# Binding a DUF3781 protein with a nanobody

The target is a DUF3781 domain-containing protein from Eubacteriales.

Target sequence: MRRVAPARAGEGTVRENTAPPRPHELHTTPLGAARLCKNLGFAPQDVMRQCIRCIAQPGAVYQRRGKNWYITSADCEFVVNAGSGTVITAHRRPPPQNGS

Starting nanobody, numbered sequentially along the chain: EVQLLESGGGEVQPGGSLRLSCAASGFTSDYDYMSWYRQAPGKQREWVSTIFSSGLTVYAESVKGRFTISRDNAKNTLYLQMSSLRAEDTAVYYCAKGVPVPADSENTATLYTYWGQGTLVTVKP

Predicted starting complex, target first:
Amino acid sequence: MRRVAPARAGEGTVRENTAPPRPHELHTTPLGAARLCKNLGFAPQDVMRQCIRCIAQPGAVYQRRGKNWYITSADCEFVVNAGSGTVITAHRRPPPQNGS
Amino acid sequence: EVQLLESGGGEVQPGGSLRLSCAASGFTSDYDYMSWYRQAPGKQREWVSTIFSSGLTVYAESVKGRFTISRDNAKNTLYLQMSSLRAEDTAVYYCAKGVPVPADSENTATLYTYWGQGTLVTVKP
């Protein structure tokens, strides 16, 4: 144990913790889809395509907090499980600018 | 270093077709995806379409069914096939390529976007 730190931070996390989720590999559950439709106003048949589009917009910020990525894009925040790529939920956020 | 160069713009009559091309160089990342944006005079730049490395495509509602995005990985070239063109499609079209990059904060990445210089599409009234 002494000589080999059980996992160096980079080594133990390189496969999951340092790589943001790939937008095209994201998915959701039926409950997650219902939350996304309700919270963001997307049509049910289009909800994942619209979420993937939002997450892939220029300037999106991906922040790892615990087991989840928090992805801020425009006026929305998405919560994505880092291990599974499941979009858990999303919410609108107050706009950060635009003259108010 | 990434470089993007659009071509294929021009003048066309309503109902016509054009194919835009974007030659990309200097990029090999797995988080790679490519998009088309457009900006009409006096308007904000608007998203048109995105293709992901998996081949998944998404479109803005205003172009769905009329435009087709594709890419040739061997040539590292992005395309936008535009058909049934309308006057409101008149704009400078920009190729864009997104890359997640580490930010200043730990456990944070920002989606950095490279932009081309644009190619003008004019649909005559």
């Amino acid at each position: 144990m002494r000589r080999v730190a059980p996992a160096r931070a980079g080594e133990g996390t390189v496969r999951e913790n340092t790589a943001p989720p790939r937008p095209h590999e994201l998915h959701t559950t039926p409950l997650g889809a219902a939350r996304l439709c309700k919270n963001l106003g997307f049509a049910p048949q289009d909800v994942m395509r619209q979420c993937i589009r939002c997450i892939a917009q220029p300037g999106a910020v991906y922040q790892r907090r615990g087991k989840n990525w928090y992805i801020t894009s425009a006026d929305c925040e998405f919560v994505v499980n880092a291990g599974s790529g499941t979009v858990i939920t999303a919410h609108r956020r107050p706009p950060p600018q635009n003259g108010s | 270093e990434v470089q993007l160069l659009e071509s294929g713009g021009g003048e066309v009559q309503p109902g016509g077709s054009l194919r835009l091309s974007c030659a990309a160089s200097g990029f090999t990342s797995d988080y790679d995806y490519m998009s088309w944006y457009r900006q009409a005079p006096g308007k904000q730049r608007e998203w048109v379409s995105t293709i992901f490395s998996s081949g998944l495509t998404v479109y803005a509602e205003s172009v769905k069914g009329r435009f087709t995005i594709s890419r040739d990985n061997a040539k590292n070239t992005l395309y936008l096939q535009m058909s049934s063109l309308r006057a409101e499609d008149t704009a400078v079209y920009y190729c864009a390529k997104g890359v997640p990059v580490p930010a200043d904060s730990e456990n944070t990445a920002t989606l950095y976007t490279y932009w081309g210089q644009g190619t003008l599409v004019t649909v005559k009234p």

All structures and binding effects here are model predictions, and experiments might show something different.

## 1. F52→Y and T108→A

F52→Y and T108→A on the binder: predicted binding goes down relative to the starting nanobody, which remains the working design. Binder F52, in CDR2, rests against target P23, H24, I52 and A56, while T108 in CDR3 only grazes the target strand V61–Q63. The mutant cannot be placed reliably. A hydroxyl may be unwelcome in the largely nonpolar patch around F52, but the two mutations are not separated.

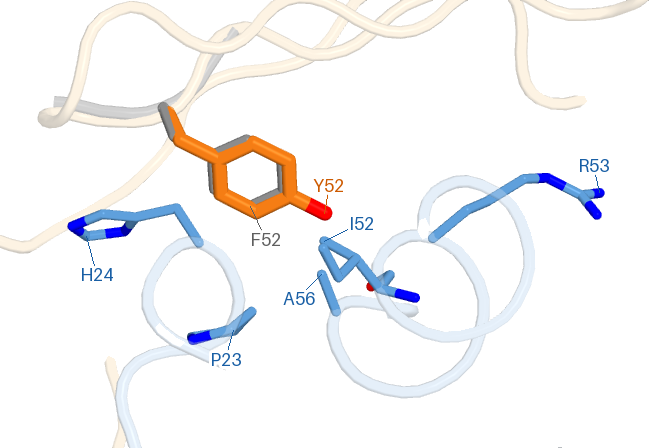
F52→Y laid onto the earlier pose, with the old side chain gray, the new one orange, and target P23, H24, I52, R53 and A56 blue. Only one of the repeated predictions is pictured each time, with dashes for its possible hydrogen bonds; some don't hold up in repeat predictions, and the text doesn't count them.

## 2. S53→E, V58→W and N107→Q

With S53→E, V58→W and N107→Q in place, the binder is predicted to hold the target more loosely, so the working design stands. In CDR2, S53 brushes target H24 and V58 leans on target R49. In CDR3, N107 lies against target R64, their backbones hydrogen-bonded. The mutant's position is uncertain; tryptophan may be too bulky beside the helix bearing R49, though any of the three could be responsible.

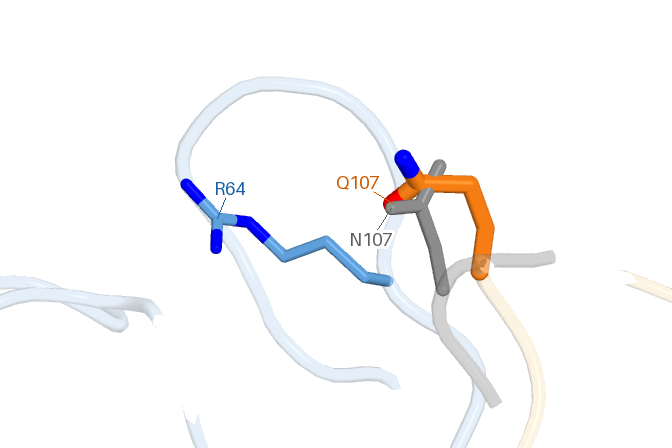
N107→Q beside target R64.

## 3. T110→V

Carrying T110→V, the binder is expected to attach more firmly, and this mutant becomes the working design. The CDR3 threonine only skims target G59, A60 and V61, whereas valine settles against G59. Valine keeps the branched shape but replaces a hydroxyl with a methyl, which plausibly lets it approach this small loop without the cost of stripping water from a polar group.

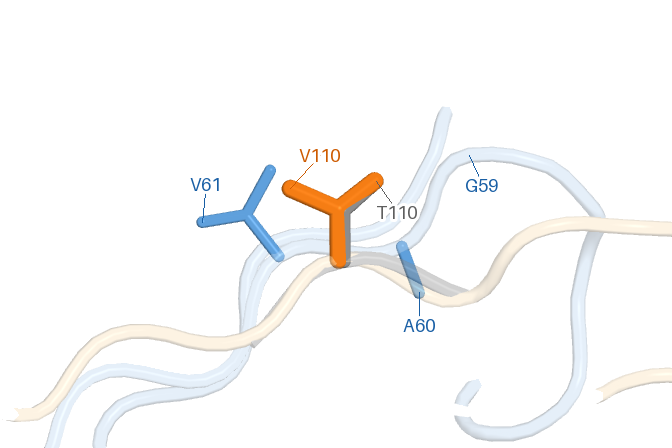
T110→V with target G59, A60 and V61.

## 4. Y33→D, F52→M and N107→G

Next to the working design, the mutant with Y33→D, F52→M and N107→G is predicted to bind far worse, and it is dropped. Binder Y33, in CDR1, covers target P23 and A56, while F52 meets P23 and I52. No dependable arrangement emerges for the mutant. Losing both rings around P23 probably hurts, particularly with a charge replacing one, and glycine may loosen the backbone that pairs with target R64.

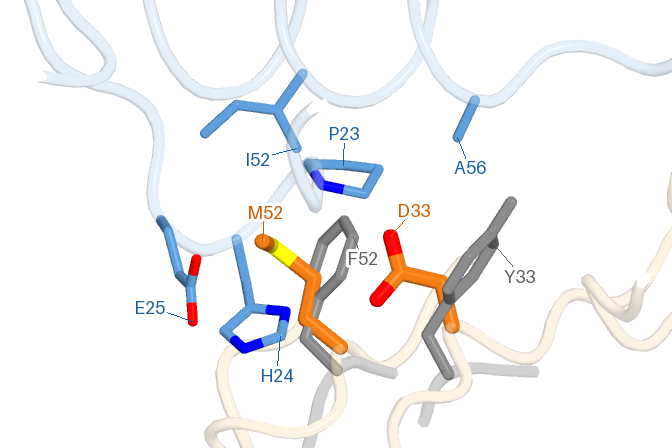
F52→M and Y33→D laid onto the earlier pose, near target P23, H24, E25, I52 and A56.

## 5. F52→Y and T113→V

F52→Y and T113→V on the binder send predicted binding sharply down, and neither is kept. Beforehand, F52 contacts target P23 and I52, and T113 in CDR3 sits against target P58; afterwards the docking is unresolved. Tyrosine at 52 again accompanies a loss, again with a partner. We also cannot assume that the threonine-to-valine swap favored at 110 transfers to 113.

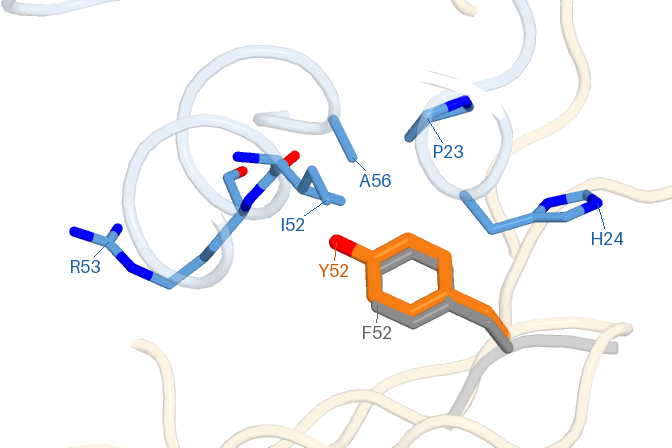
F52→Y laid onto the earlier pose, among target P23, H24, I52, R53 and A56.

## 6. D30→P, S53→D and N107→D

Once D30→P, S53→D and N107→D are introduced, modelled binding is much looser, and the mutant is set aside. Binder D30, in CDR1, lightly touches target R22, while proline finds no lasting contact. Position 53 stays at the fringe of target H24. Binder D107 keeps the backbone hydrogen bond to target R64 but no longer nestles against it. Placing an acid near an arginine does not guarantee a salt bridge, although these modest changes hardly explain so large a loss.

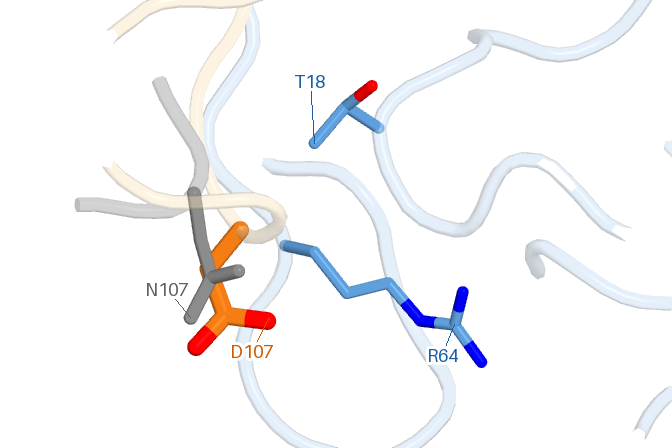
N107→D with target T18 and R64.

## 7. L111→Y

Carrying L111→Y, the binder is expected to attach far less firmly, so leucine stays. This CDR3 residue fits against target A56 and A60, and its backbone hydrogen-bonds to those of target G59 and A60. The tyrosine mutant has no well-defined placement. We can infer that the larger ring is hard to accommodate with the loop arranged as it is in this design.

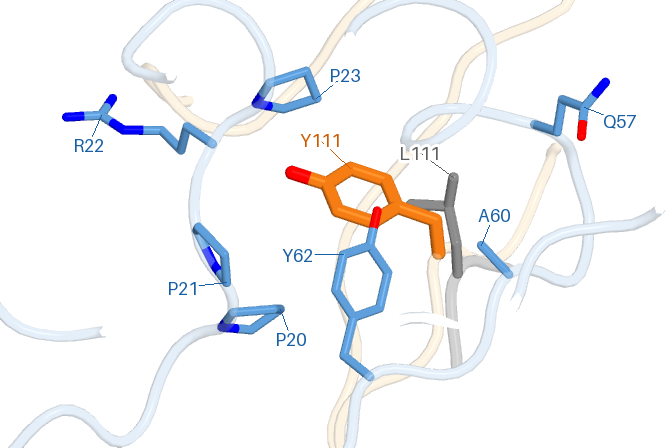
L111→Y laid onto the earlier pose, with target P20–P23, Q57, A60 and Y62.

## 8. F52→I and T113→V

Compared with the working design, the F52→I and T113→V mutant binds far worse in the prediction and is discarded. The original residues touch target P23 and I52, and target P58, respectively; their replacements cannot be located with confidence. Isoleucine is hydrophobic but lacks a flat face to lay against proline. That may matter, though T113→V, shared with mutant 5, could account for both losses.

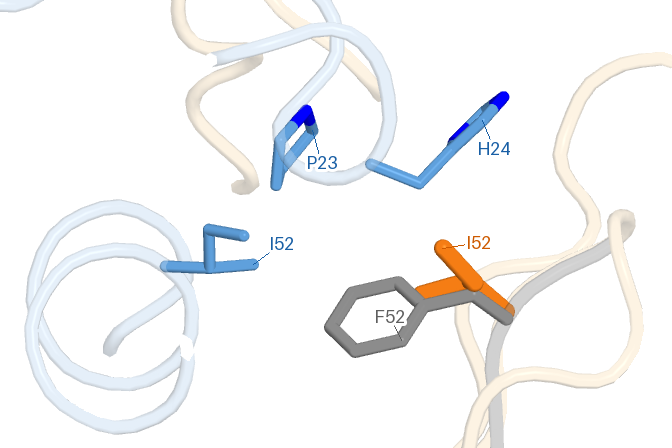
F52→I laid onto the earlier pose, beside target P23, H24 and I52.

## 9. Y33→L, A109→I and T113→L

Y33→L, A109→I and T113→L on the binder: computed binding falls steeply, and the working design is unchanged. The mutations affect Y33 on target P23 and A56, T113 on target P58, and A109 in CDR3, whose backbone pairs with target Y62. The new complex is too uncertain to read. One possibility is that branched isoleucine crowds a place where the two backbones must come close.

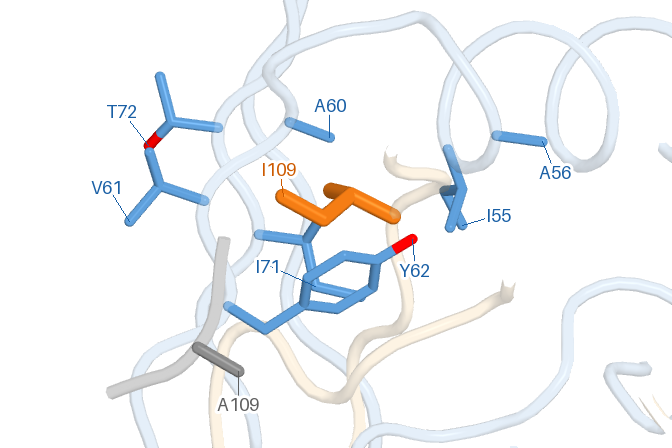
A109→I laid onto the earlier pose, near target I55, A56, A60, V61, Y62 and I71.

## 10. S53→R, V58→T and L111→I

With S53→R, V58→T and L111→I, the binder is predicted to bind much more loosely, and none is carried forward. No trustworthy geometry results, so we reason from the old contacts. Arginine adds bulk and charge near target H24, threonine makes the contact with target R49 more polar, and isoleucine moves a branch next to the backbone that bonds to target G59 and A60. Any of these could contribute.

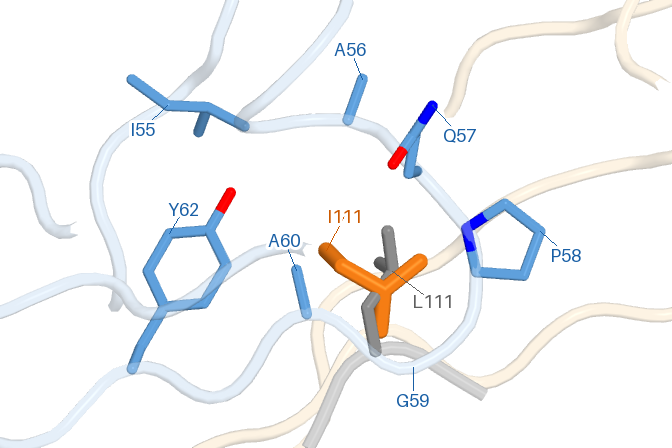
L111→I with target I55–A60 and Y62.

## 11. F52→N

Carrying F52→N, the binder is expected to attach much less firmly, so phenylalanine is retained. Its ring lies on target P23 and I52, whereas the asparagine mutant finds no convincing fit. This mutation isolates position 52, and it suggests that a small polar amide cannot replace a broad nonpolar surface here.

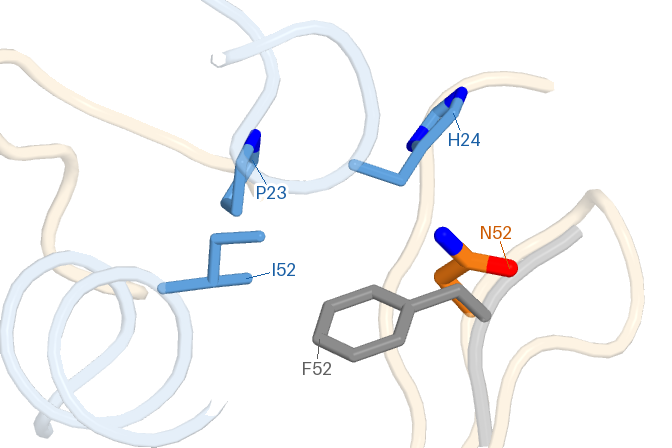
F52→N laid onto the earlier pose, beside target P23, H24 and I52.

## 12. P100→Y

Next to the working design, the P100→Y mutant is predicted to bind far worse and is not kept. Binder P100, in CDR3, meets target P20; where tyrosine would sit is unclear. Proline supplies a compact nonpolar contact and also restricts the backbone, so replacing it may disturb both the fit and the shape of the loop.

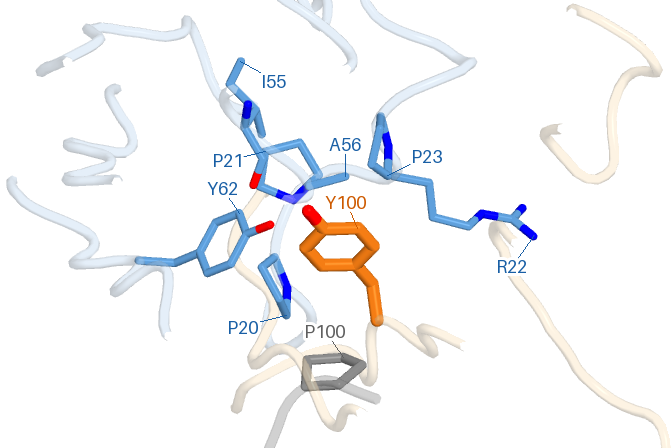
P100→Y laid onto the earlier pose, with target P20–P23, I55, A56 and Y62.

## 13. V58→L and G98→F

V58→L and G98→F on the binder: predicted binding goes up, and both enter the working design. Leucine keeps valine's contact with target R49 and also reaches R53, probably using the nonpolar stems of these arginines. In CDR3, G98 has no stable contact, but phenylalanine lies against target P58.

Elsewhere, binder T57 gains a backbone hydrogen bond to target R49. Two like-charge pairs also separate: binder E61 from target D46, and binder K64 from target R49. Fuller packing and less repulsion plausibly both help, but we cannot divide the credit between the mutations.

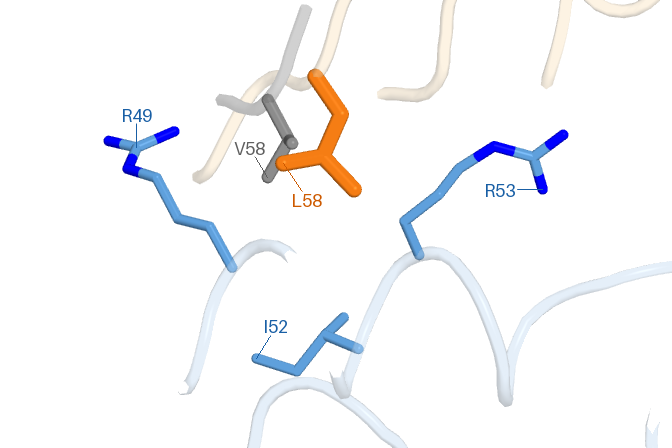
V58→L with target R49, I52 and R53.

## 14. Y31→F

Once Y31→F is made, the binder is predicted to bind about as before, and the working design keeps tyrosine. In that design Y31, in CDR1, contacts target R22 and P23 and hydrogen-bonds to target Y62 and the backbone of P21. Phenylalanine has no persistent contact, and binder A109 also loses touch with target P20. The contacts do not explain the level outcome, a reminder that a visible hydrogen bond need not bring a net gain.

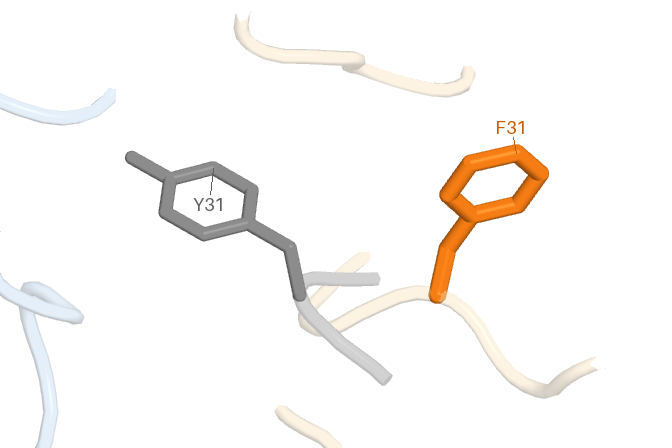
Y31→F with the old binder laid onto the new pose and no target residue near enough to draw.

## 15. Y31→R, T108→V and L111→Y

Carrying Y31→R, T108→V and L111→Y, the binder is expected to attach far more firmly, and this becomes the working design. The nanobody shifts on the target. Binder R31 trades tyrosine's hydrogen bonds for a salt bridge with target E16 and a hydrogen bond to the P20 backbone. It lies along target A19 and R22, despite sharing the latter's charge. Position 108, formerly at the edge of target V61–Q63, now contacts target R3 and makes a backbone hydrogen bond to it.

Binder Y111 leaves leucine's site at target A56, G59 and A60 to rest on P20, P23 and Y62, hydrogen-bonding to the P21 backbone. Binder F27, L56 and V101 gain contacts with target G10, H24 and P6, respectively.

Recall that L111→Y alone is strongly disfavored in mutant 7. Here Y111 takes over much of the site that Y31 held, so Y31→R may make room for it. This remains an inference, since V108, L58 and F98 also distinguish the two mutants.

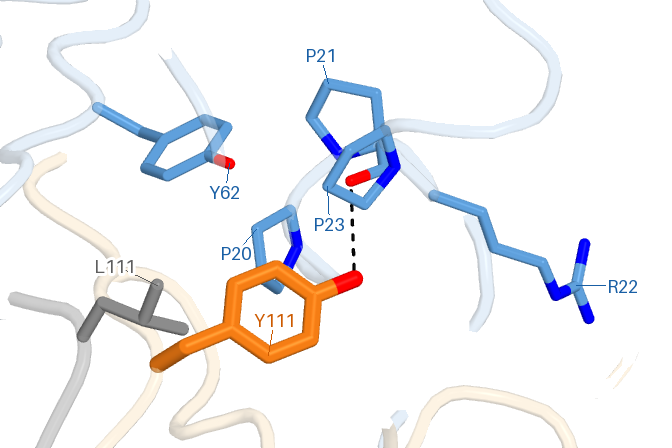
L111→Y with the old binder laid onto the new pose, near target P20–P23 and Y62.

## 16. A103→N

Against the working design, the A103→N mutant is computed to bind far worse, so alanine stays. Binder A103, in CDR3, sits on target T18 with a hydrogen bond between their backbones. Asparagine holds no regular contact, the nanobody moves, and binder F27, V101 and P102 lose target G10, P6 and V14, respectively. The close backbone approach probably needs a small side chain and may anchor those other contacts.

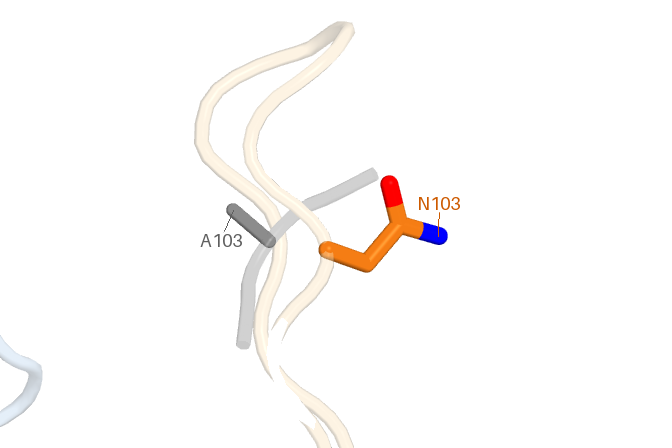
A103→N with the old binder laid onto the new pose and no target residue within drawing range.

## 17. Y33→L and Y111→L

Y33→L and Y111→L on the binder bring predicted binding far down, and both are rejected. Y33 covers target P23 and A56 and hydrogen-bonds to the A56 backbone; leucine merely brushes them. Position 111 leaves target P20, P21, P23 and Y62 and regains its earlier contacts with A56, G59 and A60.

As the binder shifts, its F98 and V108 pick up target Q57 and Q63. However, F27 loses target G10, and R31 loses its bonds to target E16 and P20. The tyrosines appear to support a wider network, though their separate shares are unknown.

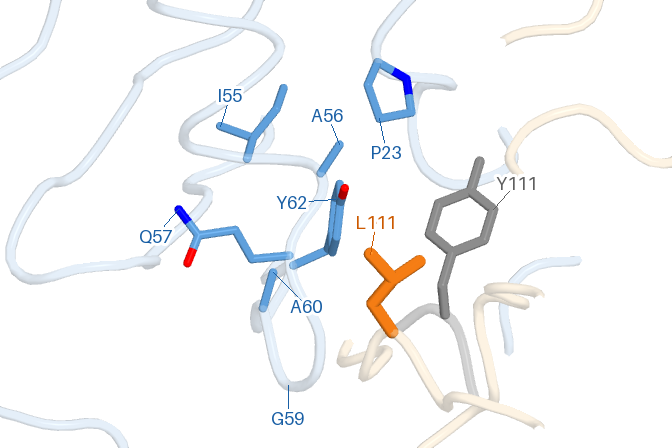
Y111→L with target P23, I55, A56, Q57, G59, A60 and Y62.

## What the target wants from a binder

The best design is mutant 15, predicted to bind far better than the start and with a confidently modelled interface. It carries Y31→R, V58→L, G98→F, T108→V, T110→V and L111→Y.

Final sequence: EVQLLESGGGEVQPGGSLRLSCAASGFTSDRDYMSWYRQAPGKQREWVSTIFSSGLTLYAESVKGRFTISRDNAKNTLYLQMSSLRAEDTAVYYCAKFVPVPADSENVAVYYTYWGQGTLVTVKP

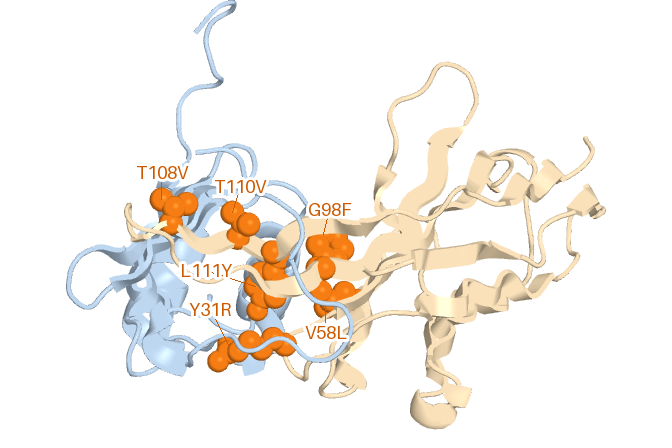
The whole final complex, with the target pale blue, the binder pale orange and side chains that differ from the start as orange spheres.

The predictions favor rings against the target's prolines: binder Y33, F52 and Y111 around target P23, binder Y37, F98 and W115 around target P58, and binder P100 on target P20. They also favor moderate aliphatic side chains, with leucine at binder 58 along the target's R49–R53 helix and valine at 110. Charges have specific partners in the final model, where binder R31, D30 and D104 pair with target E16, R22 and R3, respectively.

CDR3 also holds on through its backbone, with A103, N107 and A109 bonding to target T18, R64 and Y62. The predictions favor keeping these residues, most clearly the small alanine at 103. They argue against a small polar residue at 52, a bulky replacement for P100 and, less directly, removing the ring at 33. Finally, they favor tyrosine at 111 in the company of R31, V108, L58 and F98, so it is best transferred together with those residues.